Scientist: The target is an AsnC family transcriptional regulator from Vibrio: MEKVEEAGYIDGYRALLNRKKLGIQISSFTLITMGNHEEESTLPFEEFAKETEWIVMCHCISGGADYMVHLVAKDMDEFFERISSLRRIKGVSGLQSNISVKEIKSGTQMPLS

The starting antibody Fv, numbered sequentially along each chain, is: VH: EVQLQESGPSLVKPSQTLSLTCSVTGDSVSRHLWSWIRKFPGNKLEYMGYIRKSGSTYYHPSLKSRISITRDTSKNQYYLQLNSVTTEDTATYYCASYRYDVWGAGTTVTVSS VL: DIVLTQSPATLSVTPGDSVSLSCRASQSVGIYLHWYQQKSHESPRLLIKYATFRASGIPSRFSGSGSGTDFTLSINSVETEDFGMYFCQQLDENPYTFGGGTKLEIK

Computed backbone of the complex, before any changes:
Amino acid sequence: MEKVEEAGYIDGYRALLNRKKLGIQISSFTLITMGNHEEESTLPFEEFAKETEWIVMCHCISGGADYMVHLVAKDMDEFFERISSLRRIKGVSGLQSNISVKEIKSGTQMPLS
Amino acid sequence: EVQLQESGPSLVKPSQTLSLTCSVTGDSVSRHLWSWIRKFPGNKLEYMGYIRKSGSTYYHPSLKSRISITRDTSKNQYYLQLNSVTTEDTATYYCASYRYDVWGAGTTVTVSS
Amino acid sequence: DIVLTQSPATLSVTPGDSVSLSCRASQSVGIYLHWYQQKSHESPRLLIKYATFRASGIPSRFSGSGSGTDFTLSINSVETEDFGMYFCQQLDENPYTFGGGTKLEIK
């Protein structure tokens, strides 16, 4: 443990929380398309994603969309409000939300070999 | 850690060209958007313009005929050039990072005969 | 150009007081508003980004609220190091603009 930390392989420690016991009923994976890729648009979007607590993961991705956002909400009303706030971000031209219906594997672990 | 430092003359005569340098450390001038902002006597702030990571620029419309923002990737610097200055260009000039969380210390430029 | 009107122009308080500073935009800027502190002979210090998010290293006594046209910077229990100028900036539409500032001074 200590030698692995000293080499920098461990970025930190975190408890794994039970979403349903926290009242989080909705988990979705939302693809975001930007209307232009200039920094005037991408920087505000990325900052919003970094600062927003209900966005639990965000990646800039290859392919037809520009970002994948993993977001959570208590219920469908809150979910639609949060999707609406994403749509209002400057430069967002499209979004496609896919609600998680069953979690098969919760993947935060990295393979070690 | 990103650091910015302005350098250039403190006194410029009317009708001459004001030339300022911003030296960037801790990040690459070619990876992000970088800004020039000035503060007039009386605490009025003006956003002058910026250079994007692509190398393209934006200039405040009131300055567009006289301003140029350029960069030198090998020196990790970006520059402000303001032509045909008048006493109304007397101000403290700041360079600022793309997130506005890091500013240079500022350099005061007086335009006087 | 979007005009930002800050009020009051000057706010005189005693350390320990809680205060609110106002910034009003001439048209909606959404959440695209930053707040800065600037003390004499210093560069601006980013306090709040995108209306509500504290910048890194900013004490929790600073908070921002609002969206659209009406924005507030709140300082809970003002400390002696908090005295100085406060500016808002909109980043919704070029040219990006600043408010005229509020001076927070000791009573």

All structures and binding changes here are computed predictions, not laboratory measurements.

What happens with light F53→Q?

Colleague: Light F53, in CDR-L2, rests against E51 in a target helix. With glutamine, the design is predicted to bind more weakly, so the starting sequence remains the parent sequence. No reliable pose emerges, but a flat ring may cover this surface better than a flexible, polar side chain.

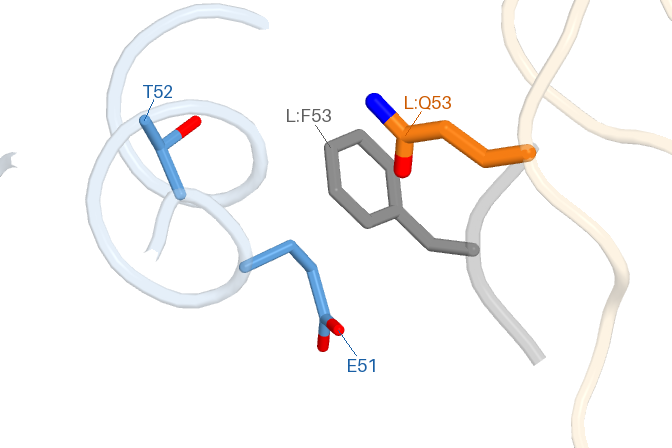
Light F53→Q near target E51 and T52, with the old side chain gray, the new one orange and target residues blue. Here and below, any dashes link polar atoms that lie close in one sampled model; the text goes by what most predictions agree on, which may be fewer bonds.

Scientist: What about light Y50→I, in the same loop?

Colleague: The tyrosine lies against target P44 and E47. Predicted binding is about the same, and the mutation is not kept. Isoleucine still touches target E47 and trades P44 for F48, so one nonpolar contact probably makes up for another.

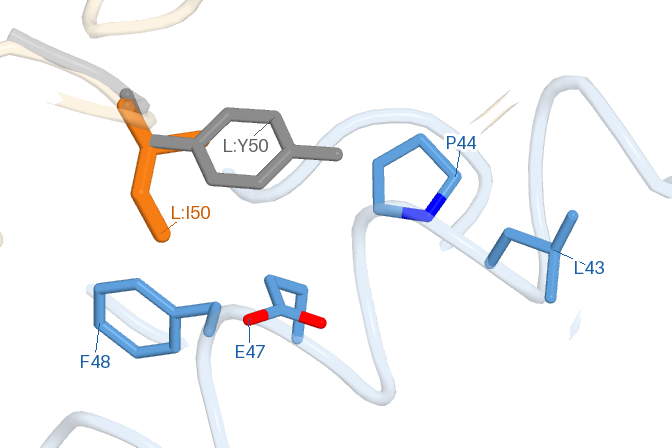
Light Y50→I with target L43, P44, E47 and F48.

Scientist: And light Y32→F?

Colleague: This CDR-L1 tyrosine leans on target K90 and hydrogen bonds to its backbone. The design is predicted to bind much more weakly, so tyrosine stays. The new complex cannot be placed with confidence. Since phenylalanine lacks only the hydroxyl, losing that hydrogen bond is the likely cause.

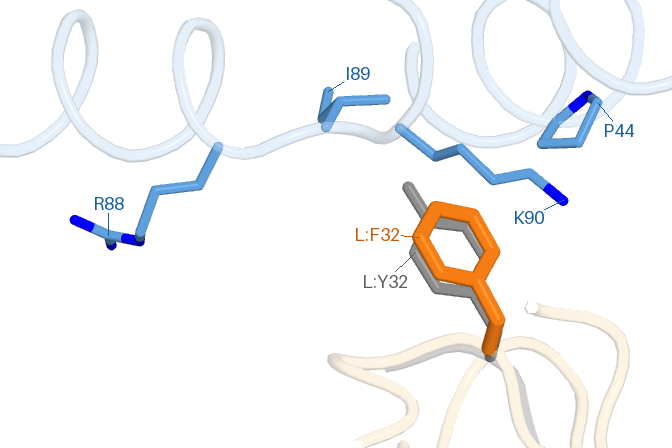
Light Y32→F with target P44, R88, I89 and K90.

Scientist: How does heavy L33→R fare?

Colleague: Heavy L33, in CDR-H1, touches target E39 and makes a backbone hydrogen bond with it. Much weaker binding is predicted, and the parent sequence stands. There is no dependable pose to inspect. Although arginine complements the nearby target glutamates in charge, its length may keep the loop from sitting close enough for the backbone bond.

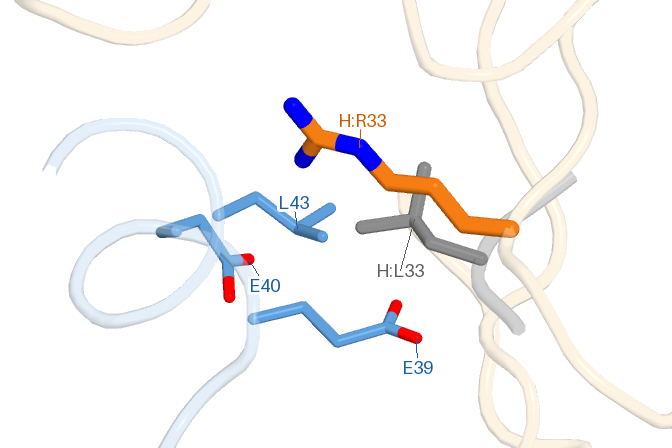
Heavy L33→R with target E39, E40 and L43.

Scientist: What does light I31→F do?

Colleague: The isoleucine, in CDR-L1, contacts target F48. This design is predicted to bind more tightly and becomes the parent sequence. Phenylalanine keeps the contact with target F48 and also reaches I89. The larger ring probably covers more of this hydrophobic patch, enough to outweigh a lost backbone hydrogen bond between light L91 and target K90.

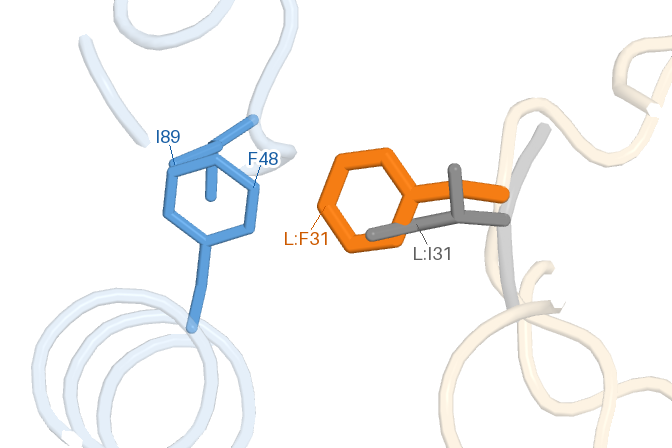
Light I31→F with target F48 and I89.

Scientist: From that parent sequence, what about light Y32→E?

Colleague: The tyrosine now touches target P44 as well as K90, and still bonds to the K90 backbone. With glutamate, the antibody is predicted to bind far more weakly, so the mutation is dropped. No trustworthy pose results. Glutamate could in principle pair with a lysine, but it has no ring and cannot normally donate a hydrogen bond, which may matter more here.

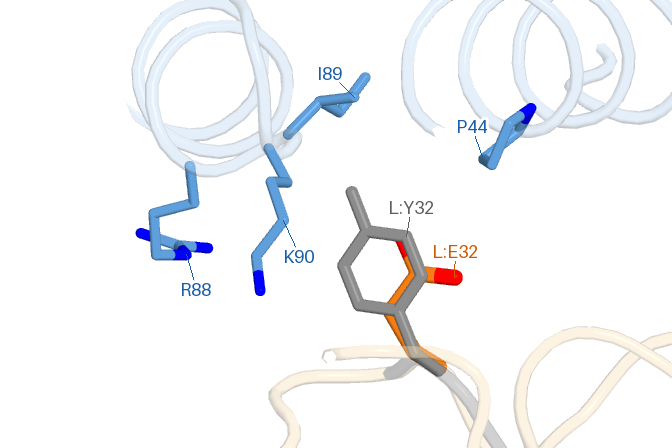
Light Y32→E laid onto the earlier design's pose, with target P44, R88, I89 and K90.

Scientist: And light Y32→P?

Colleague: It replaces the same tyrosine against target P44 and K90. Predicted binding is much weaker, leaving the parent sequence as it is. The new contacts are uncertain, but proline offers neither the reach nor the hydroxyl, and it may also distort the loop.

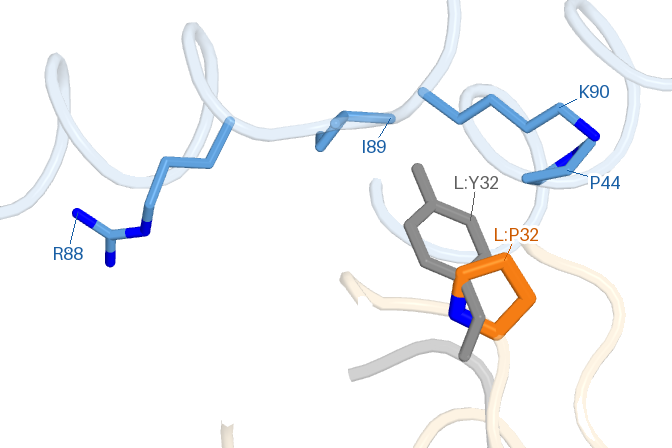
Light Y32→P with target P44, R88, I89 and K90.

Scientist: What comes of heavy K53→N?

Colleague: This CDR-H2 lysine sits against target E39 and forms a backbone hydrogen bond with it. The design is predicted to bind much more weakly and is set aside. Without a reliable pose the reason is tentative, but a short, neutral side chain probably gives up attraction to the target's acidic stretch of E38, E39 and E40.

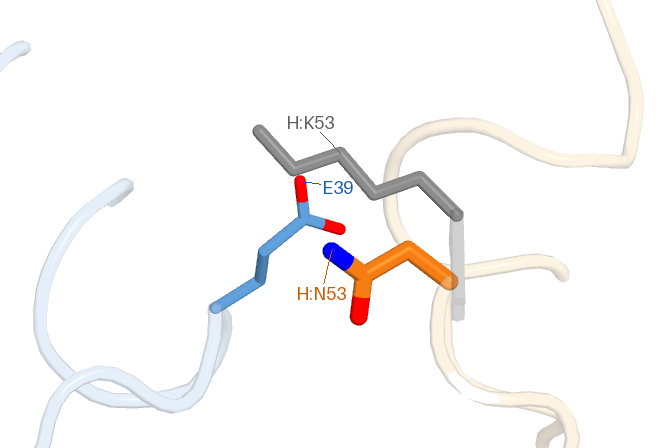
Heavy K53→N with target E39.

Scientist: How about light Y32→L?

Colleague: The parent tyrosine supplies contact with target P44 and K90, plus the bond to the K90 backbone. Leucine is predicted to make the antibody bind more weakly, so it is not adopted. It still touches both residues but loses the hydrogen bond. Every replacement tried here lacks the tyrosine hydroxyl, which suggests that this group matters. Why leucine costs less than phenylalanine is unclear, and those designs come from different parent sequences.

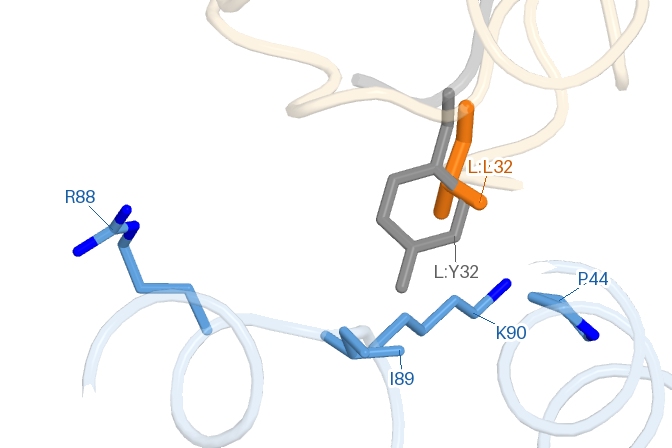
Light Y32→L with target P44, R88, I89 and K90.

Scientist: What happens with light Y50→N?

Colleague: That ring still rests on target P44 and E47. The prediction is for far weaker binding, and tyrosine remains. The design has no well-defined pose. Given that isoleucine is tolerated in the starting sequence, this position seems to need nonpolar bulk, which small, polar asparagine lacks.

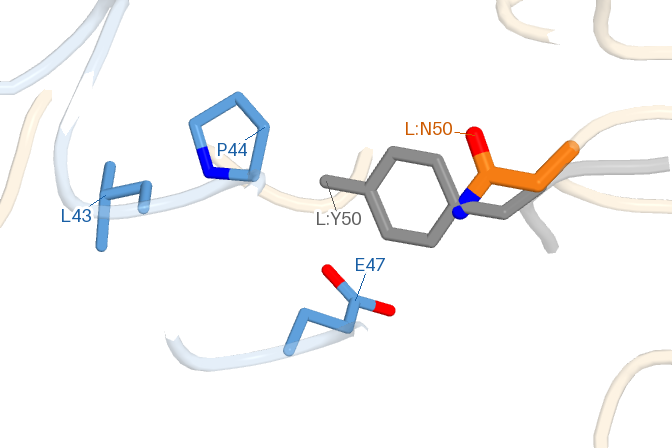
Light Y50→N with target L43, P44 and E47.

Scientist: And light N94→A?

Colleague: Light N94, in CDR-L3, only grazes target E40. The alanine design is predicted to bind much more weakly and is not carried forward. Alanine makes no consistent contact with the target, and the contacts do not explain so large a loss. Asparagine might help hold the loop in shape.

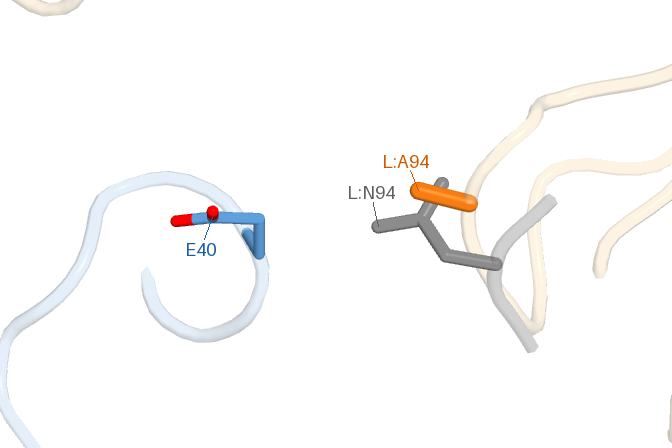
Light N94→A with target E40.

Scientist: What does heavy Y98→F do?

Colleague: This CDR-H3 tyrosine lies against target L43. Tighter binding is predicted, so the mutation joins light F31 in the parent sequence. Phenylalanine touches target E40 as well as L43. Heavy R52 gains contact with target E38, heavy R99 now rests on target L43 instead of E47, and light L91 regains its backbone bond to target K90. Heavy K53, meanwhile, loses its contact and backbone bond with target E39. Removing the hydroxyl may make the ring easier to bury and let neighbouring residues resettle.

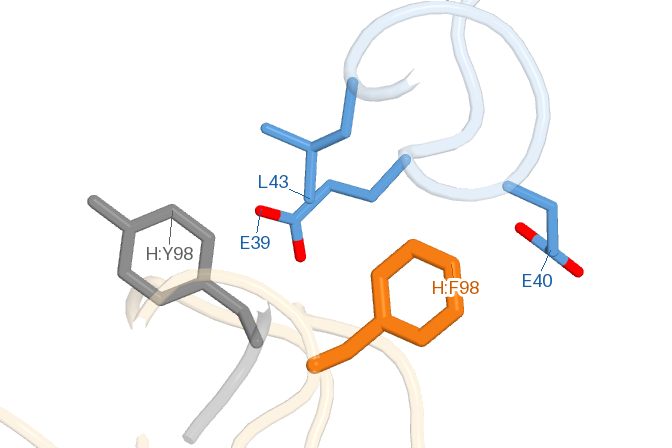
Heavy Y98→F with target E39, E40 and L43.

Scientist: How does light K49→W fare?

Colleague: This framework lysine forms a salt bridge with target E47. The design is predicted to bind far more weakly, so lysine is retained. No convincing pose is found. Tryptophan cannot make the charge pair, and its bulk may crowd the target helix.

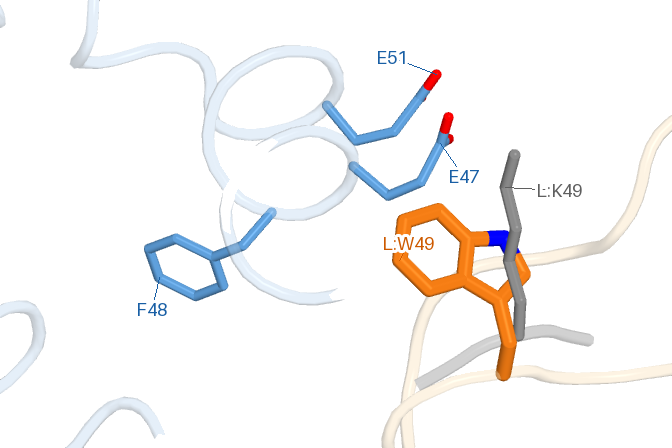
Light K49→W with target E47, F48 and E51.

Scientist: What about heavy D101→G?

Colleague: The aspartate, in CDR-H3, has no consistent contact with the target. With glycine, the design is predicted to bind more tightly and becomes the parent sequence. Glycine makes no lasting contact either, but light D92 gains a salt bridge with target K90, while light L91 loses its backbone bond there. The effect is presumably indirect, perhaps from a more flexible loop or less negative charge facing an acidic surface.

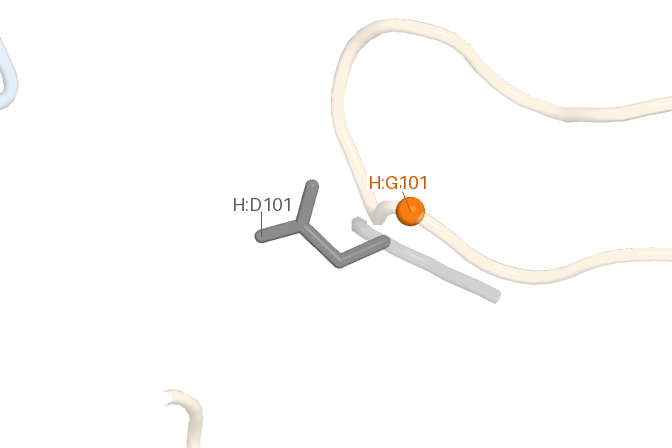
Heavy D101→G, with no target residue close enough to be drawn.

Scientist: And heavy R99→D?

Colleague: In this parent sequence, the CDR-H3 arginine forms a salt bridge with target E39 and touches L43. Predicted binding is much weaker, and the mutation is discarded. Aspartate keeps the contact with target L43 but loses the salt bridge. Heavy H32 and L33 lose their hydrogen bonds to target E39, and heavy L33 no longer touches target E40. Heavy R52 gains a salt bridge with target E38 and heavy K53 recovers its contact and backbone bond with target E39, apparently without compensating. The new negative charge probably repels target E39 and unsettles the bonds around it.

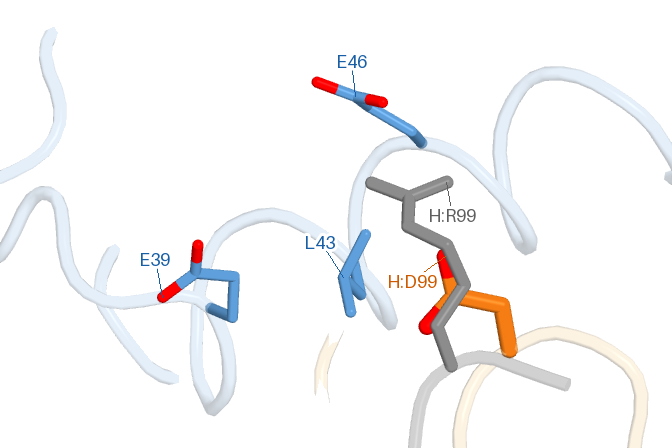
Heavy R99→D with target E39, L43 and E46.

Scientist: Which design is best overall?

Colleague: The one combining light I31→F, heavy Y98→F and heavy D101→G. It is predicted to bind much more tightly than the starting antibody, with moderate confidence in the modelled interface. Its sequence is: VH: EVQLQESGPSLVKPSQTLSLTCSVTGDSVSRHLWSWIRKFPGNKLEYMGYIRKSGSTYYHPSLKSRISITRDTSKNQYYLQLNSVTTEDTATYYCASFRYGVWGAGTTVTVSS VL: DIVLTQSPATLSVTPGDSVSLSCRASQSVGFYLHWYQQKSHESPRLLIKYATFRASGIPSRFSGSGSGTDFTLSINSVETEDFGMYFCQQLDENPYTFGGGTKLEIK

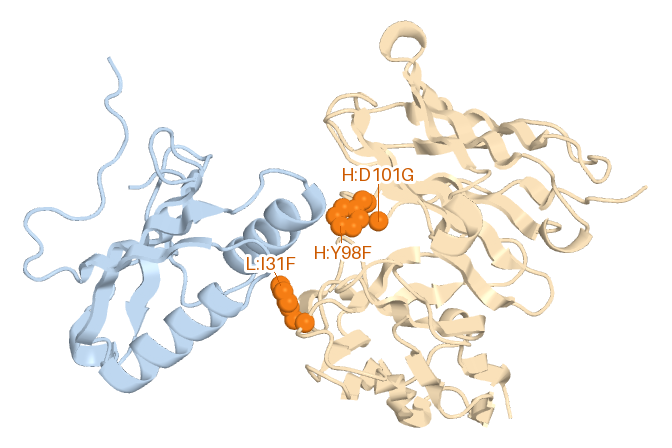
The whole final complex, with the target pale blue, the binder pale orange and side chains that differ from the start as orange spheres.

Scientist: So what does this target want from a binder?

Colleague: The predictions favor positive charges and hydrogen bond donors facing its glutamates. Heavy R99 pairs with target E39, heavy R52 with target E40, and light K49 with target E47. Heavy H32, L33, Y50 and S54 add hydrogen bonds along target E38 to E40, while light D92 offers a negative charge to target K90. Several of these roles rest on the modelled contacts alone.

They also favor nonpolar bulk along the target helix: phenylalanine at heavy 98 against target L43, and at light 31 and 53 around target F48. Light 50 appears to accept tyrosine or isoleucine, whereas light 32 prefers tyrosine, probably for its bond to the target K90 backbone. Positions with little direct contact count too, with asparagine favored over alanine at light 94 and glycine over aspartate at heavy 101.

The predictions argue against replacing light Y32, putting polar amides at light 50 or 53, or giving up the positive residues at light 49, heavy 53 and heavy 99. Added charge apparently has to fit as well, since arginine at heavy 33 is disfavored even beside the target's acidic patch.